# Mutating a minibinder against the AZC_3085 GAF domain

The target is the GAF domain of AZC_3085, an uncharacterized protein from *Azorhizobium caulinodans*. Its binding site is a helical, largely hydrophobic surface with a few polar side chains.

Target sequence: DLSCLSPDLLARIADTFHLQRVSLFQVHEAEGRGIAATCVIDWRRPGLAFPAMTEGSHPPLTAAGGDPLLAQWAARRRRGETIIGRTRDLTGYLYGFFSHYGVVTFLTEPVMVHGRWWGHFCVDTPDAEHEWTAVERQAFKCIAAVLAGLL

Starting binder, 65 residues: MTPKEILKEPIKKLEGGDPDPTTVIKELLKEFSPDLSDEEIEELFEFFAKNNAVQFIIDLMKDKL

In silico complex, binder last:
Amino acid sequence: DLSCLSPDLLARIADTFHLQRVSLFQVHEAEGRGIAATCVIDWRRPGLAFPAMTEGSHPPLTAAGGDPLLAQWAARRRRGETIIGRTRDLTGYLYGFFSHYGVVTFLTEPVMVHGRWWGHFCVDTPDAEHEWTAVERQAFKCIAAVLAGLL
Amino acid sequence: MTPKEILKEPIKKLEGGDPDPTTVIKELLKEFSPDLSDEEIEELFEFFAKNNAVQFIIDLMKDKL
């Protein structure tokens, strides 16, 4: 039950890890056999100039023209793999999407429920040179695992 | 073992009034991080504690209490 992810709790996560945003996406089969994601939580530090990810609908990820990076990310996420990166290194649909929302440096951790890819937990910072330490990466894995246990 | 199964015992201990929730949280971190040494688990716990994030984990688990 996602109601446990209160704004106060999300703010504490953001303060702990010096983040500008904490978001949660649920994946689902889109009509027509693609994979889509819906942003179900988008906590943003006050003053962030970019749009909120929860407003409006997002198009299916695979339906965005078969972007090879999207397919690669889906395969990695299904394996439980953490994906870390910078928007400036992305291409195609992901570059456009992340740029539109002002994502600079990010970490995305898949949430696996009953062994199936449920969605992904995402965080980002405005610091283009941010490095996610091993301890921070494991902390996010633990957070995602606790979320999976509650879902 | 699924995350839900892993959470069962820690939730039960917290419900039962375990006097040392720090130990419960460290054991949980070990379960989710089996490749980390005891020293690395301590470092992870201290990272959460230094940043006031231990209560975050406790609050998430209390939704089951």

The site draws on two stretches of the target, Leu9 to Phe17 and Ala134 to Leu150. All structures are computed rather than measured, and effects on binding are estimated from a model's scoring of the interface. Each round mutates the baseline, meaning the best design so far.

## Round 1: F47Y

Binder Phe47, in helix 3, lies against target Thr16, Phe17, Val135, Glu136 and Ala139. With tyrosine here, the score is essentially unchanged, and the baseline stays. Tyr47 hydrogen-bonds to Glu136 but packs against only Phe17 and Glu136, so the new bond may offset lost packing.

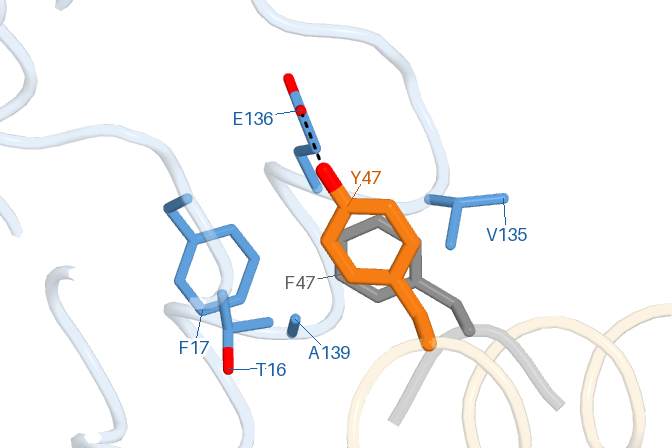
F47Y, with the old side chain gray, the new one orange, and target Thr16, Phe17, Val135, Glu136 and Ala139 blue. Dashes in these pictures mark polar contacts in a single prediction; the text counts only contacts that most of the models share.

## Round 2: L36I

Leu36, in a binder loop, touches target Gln138. Swapping it for isoleucine is computed to be unfavorable. No reliable complex is predicted, perhaps because branching next to the backbone suits this loop poorly.

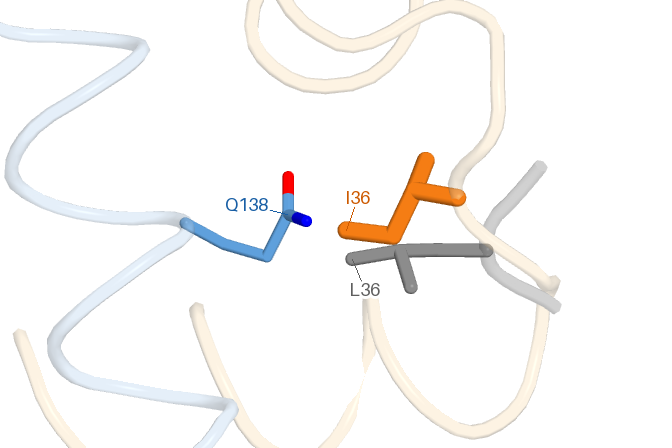
L36I beside target Gln138.

## Round 3: F47M

Methionine replaces the binder's Phe47 ring in the patch around target Phe17 and Val135. The variant scores about level with the baseline and is not kept. Met47 still reaches Phe17, Val135 and Glu136, while binder Phe32 picks up target Cys142. A flexible hydrophobic chain apparently stands in for much of the ring.

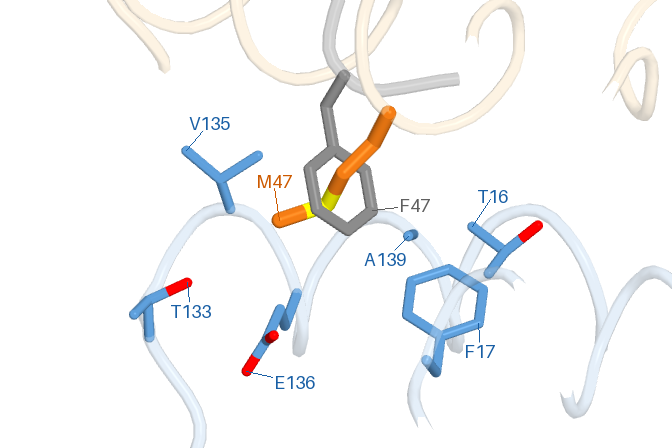
F47M among target Thr16, Phe17, Val135, Glu136 and Ala139.

## Round 4: S33Y

Binder loop residue Ser33 touches target Gln138 and hydrogen-bonds to it. The tyrosine variant is inferior by the score. Its placement is uncertain, and a large ring probably cannot reproduce serine's short-range bond.

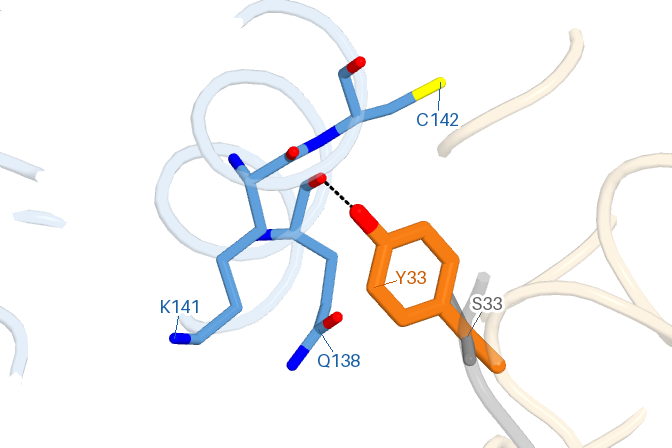
S33Y near target Gln138, Lys141 and Cys142.

## Round 5: L44N and F47R

Both mutations fall in binder helix 3, where Leu44 meets target Val135, Gln138 and Ala139, and Phe47 covers the adjoining patch by Phe17. Together they are computed to be unfavorable, with no dependable binding geometry. Polar groups likely fit this mostly nonpolar surface badly, though the two effects cannot be separated.

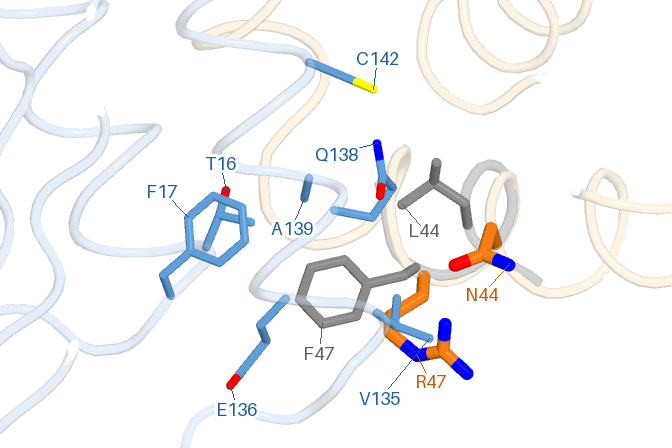
L44N and F47R overlaid on the earlier pose, near target Phe17, Val135, Glu136, Gln138 and Ala139.

## Round 6: F32L and F47N

Phe32, in binder helix 2, rests on target Ala145 and makes a backbone hydrogen bond to Gln138. It becomes leucine, while binder Phe47, next to target Phe17, becomes asparagine. By the score, the pair is inferior. The model cannot place it with confidence; removing two aromatic rings may leave too little hydrophobic contact.

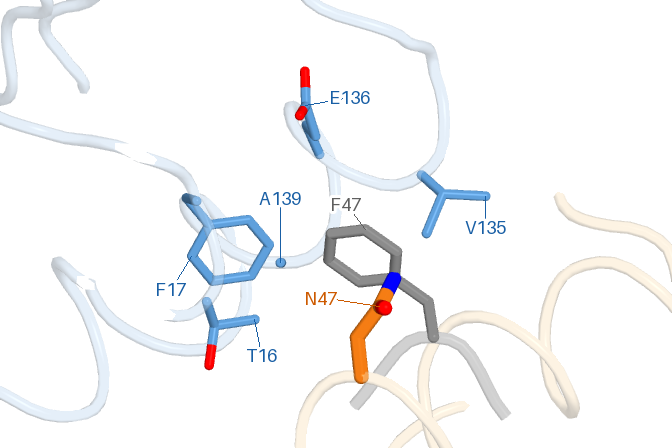
F47N with target Thr16, Phe17, Val135, Glu136 and Ala139.

## Round 7: F32P and F47Y

The same binder rings, on target Ala145 and the Phe17 patch, become proline and tyrosine respectively. This combination is computed to be unfavorable and yields no trustworthy complex. Since F47Y alone is neutral, proline is the likely cause: it lacks a backbone NH and could distort helix 2.

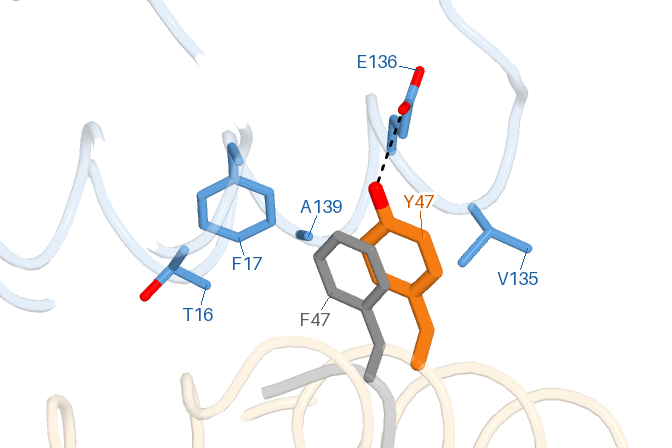
F47Y facing target Thr16, Phe17, Val135, Glu136 and Ala139.

## Round 8: F48Y and A53L

Binder Phe48, in helix 3, contacts target Ala139, and Ala53, in helix 4, only grazes target Thr16. The double mutant is inferior by the score, and its position on the target is unresolved. A buried hydroxyl or crowding by leucine could be responsible.

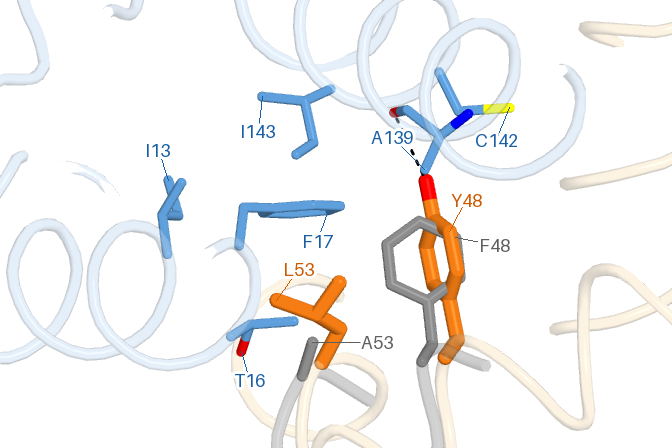
F48Y and A53L near target Ile13, Thr16, Phe17, Ala139 and Ile143.

## Round 9: K64N

Near the end of binder helix 4, Lys64 touches target Leu150 and hydrogen-bonds to its backbone. Asparagine is far superior by the score, and K64N enters the baseline.

Asn64 bonds to the backbones of both Val146 and Leu150 and sits against Gly149 and Leu150. Its short amide plausibly anchors this end better than a long, flexible lysine. The gain comes even though binder Ser33 loses its contacts with target Gln138, and binder Glu43 leaves target Val135.

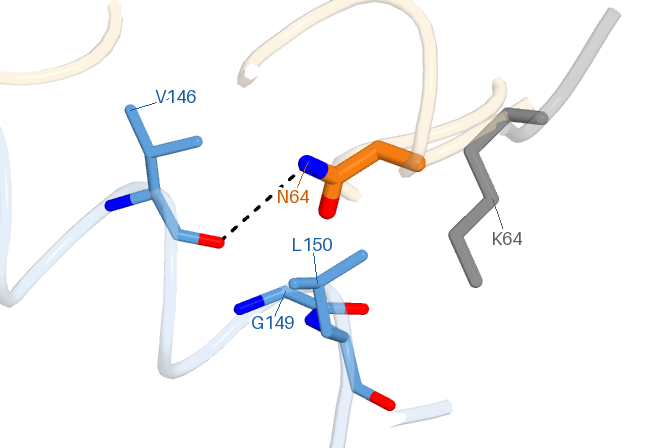
K64N beside target Val146, Gly149 and Leu150.

## Round 10: S33A and L60D

In the new baseline, binder Ser33 just brushes target Cys142, while Leu60, in helix 4, presses on target Val146. Changing them to alanine and aspartate is computed to be strongly unfavorable. No credible pose emerges. A charge on a hydrophobic surface is a plausible cause, but neither mutation is tested alone.

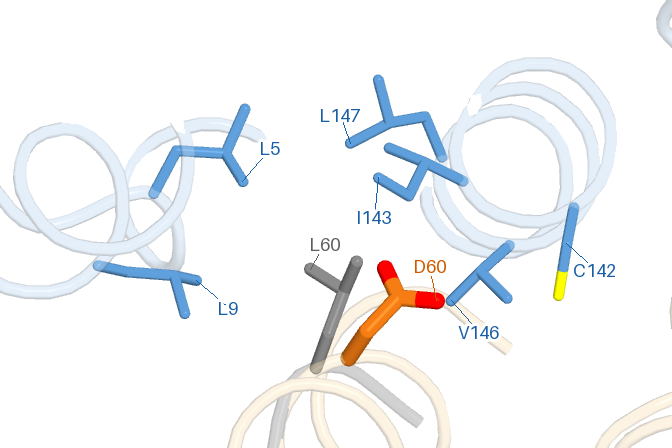
L60D superimposed on the earlier pose, with target Leu9, Ile143, Val146 and Leu147.

## Round 11: F32Y

Binder Phe32 now lies across target Ala145 and Val146. Adding a hydroxyl is computed to be favorable, so F32Y is carried forward with K64N. Tyr32 covers the same two residues, and the contacts do not explain the gain.

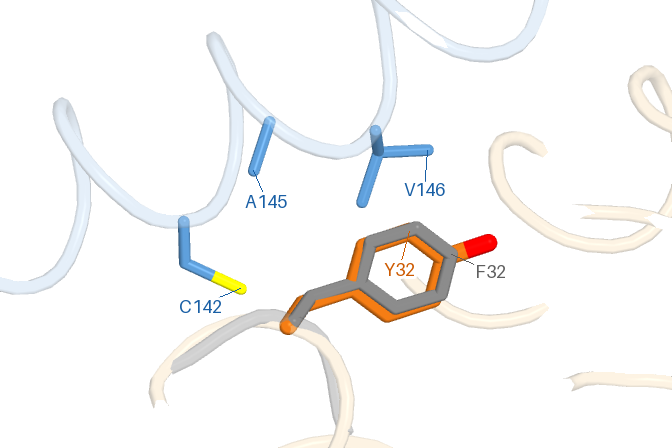
F32Y next to target Cys142, Ala145 and Val146.

## Round 12: L44Q and D59Y

Binder Leu44 contacts target Gln138 and Ala139, and Asp59, in helix 4, forms a salt bridge with target Arg12. The score rates the double mutant far inferior. It has no convincing docked arrangement. Either the polar amide at 44 or the lost charge pair at 59 could account for this.

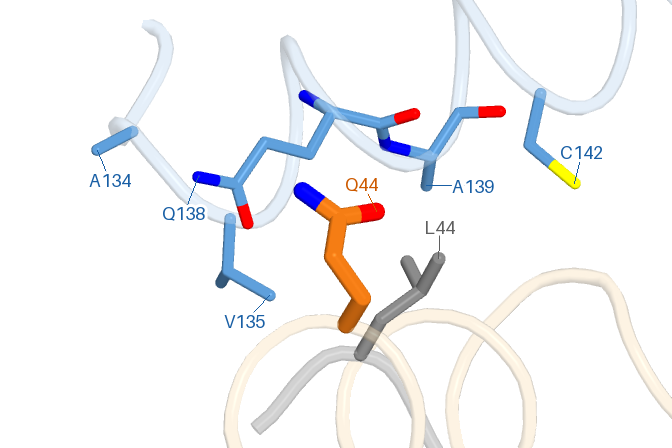
L44Q overlaid on the earlier pose, near target Val135, Gln138, Ala139 and Cys142.

## Round 13: L60Y

Binder Leu60 nestles among target Leu9, Val146 and Leu147. Tyrosine here is computed to be highly unfavorable, leaving no reliable pose. This aliphatic cluster probably has little room for a larger ring and little to offer a polar group, which would also fit the aspartate result in round 10.

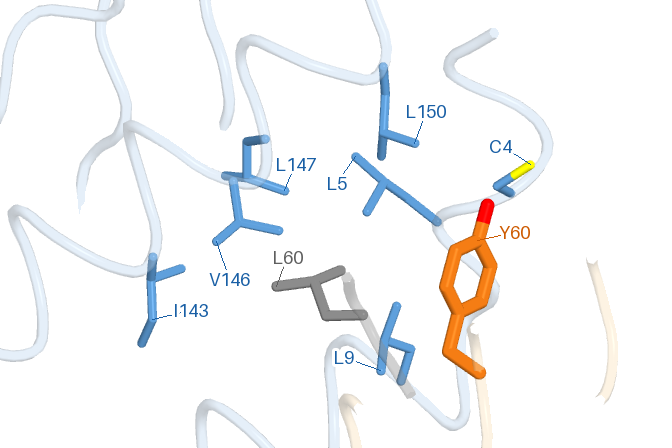
L60Y placed on the earlier pose, among target Leu9, Val146, Leu147 and Leu150.

## Round 14: N52G

Asn52, in a binder loop, has no consistent target contact in this baseline. The glycine variant is far inferior by the score. Gly52 only skims target Arg12, and binder Phe56 loses its packing against that residue. Direct contacts explain little; glycine may loosen the loop that positions helix 4.

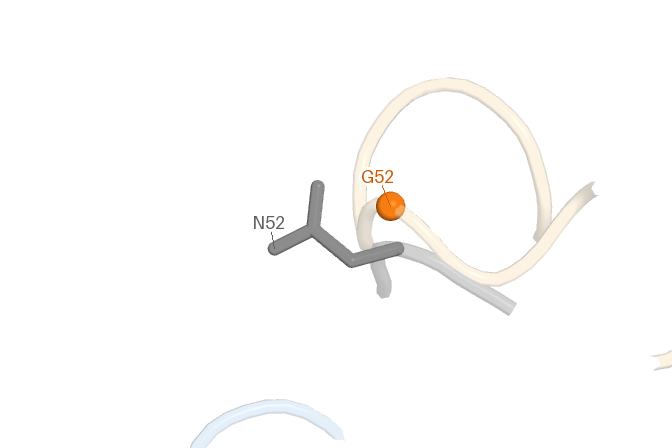
N52G with the old binder laid onto the new pose and no target residue near enough to draw.

## Round 15: L36W and L60Y

Binder Leu36, against target Gln138, becomes tryptophan, and Leu60, against target Leu9, Val146 and Leu147, becomes tyrosine. The computed effect is strongly unfavorable, with no well-defined complex. L60Y alone is enough for such a drop, so the result says little about tryptophan.

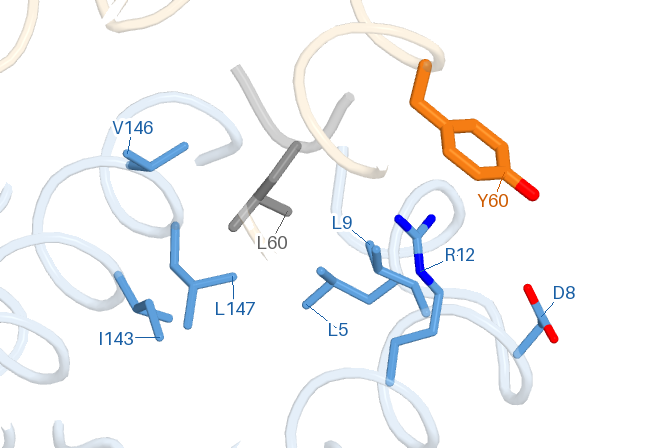
L60Y superimposed on the earlier pose, near target Leu9, Arg12, Val146 and Leu147.

## Round 16: L36W and F47Y

Binder Leu36 touches target Gln138, while binder Phe47 rests on target Phe17, Val135, Glu136 and Ala139. With tryptophan and tyrosine in their places, the design is superior by the score and becomes the baseline.

Trp36 spreads over Ala134, Val135 and Gln138, and Tyr47 keeps the old ring's contacts while adding a hydrogen bond to Glu136. Elsewhere, binder Tyr32 gains target Cys142, Ser33 regains its bond and packing with target Gln138, and Asn64 loses its bond to target Leu150. Wider packing and the added polar contacts may both help. Neither mutation is isolated on this baseline, so the credit belongs to the pair.

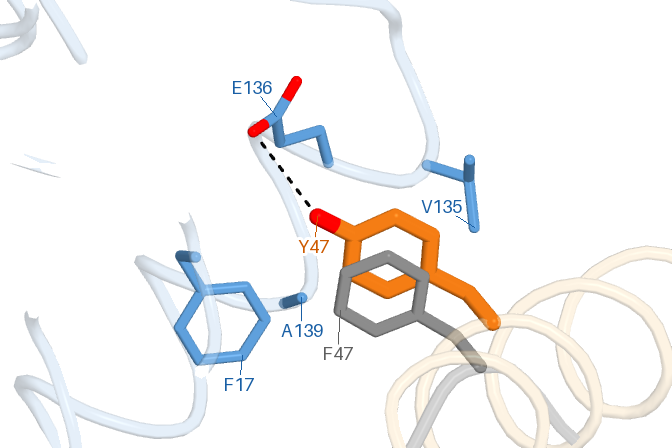
F47Y against target Phe17, Val135, Glu136 and Ala139.

## Final design: F32Y, L36W, F47Y and K64N

The best design carries these four mutations. It is far superior to the start by the score, and its interface is predicted with confidence.

Final sequence: MTPKEILKEPIKKLEGGDPDPTTVIKELLKEYSPDWSDEEIEELFEYFAKNNAVQFIIDLMKDNL

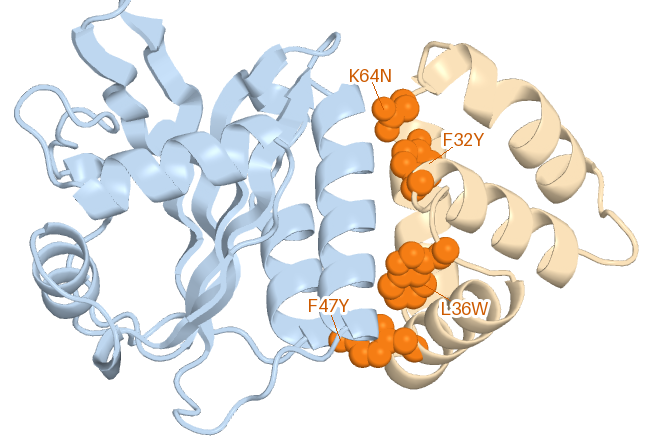
The final complex, with the target pale blue, the binder pale orange, and the F32Y, L36W, F47Y and K64N side chains as orange spheres.

## What this target wants from a binder

The predictions favor a hydrophobic center. Binder Leu44 and Phe48 cover target Ala139, Phe56 lies on target Leu9, Arg12 and Ile13, and Leu60 fits among target Leu9, Val146 and Leu147. Around it they favor aromatic side chains: tyrosine at binder position 32 over target Ala145 and Val146, and tryptophan at 36 together with tyrosine at 47 near target Val135. Short polar residues supply hydrogen bonds, from binder Ser33 to target Gln138 and from Asn64, the largest predicted gain, to the target backbone.

In the binder, the predictions disfavor tyrosine at 33 or 60, isoleucine at 36, glycine at 52 and probably proline at 32. Polar or charged replacements for Leu44 or aspartate at 60 also look risky, as do arginine or asparagine at 47, though that evidence comes only from double mutants.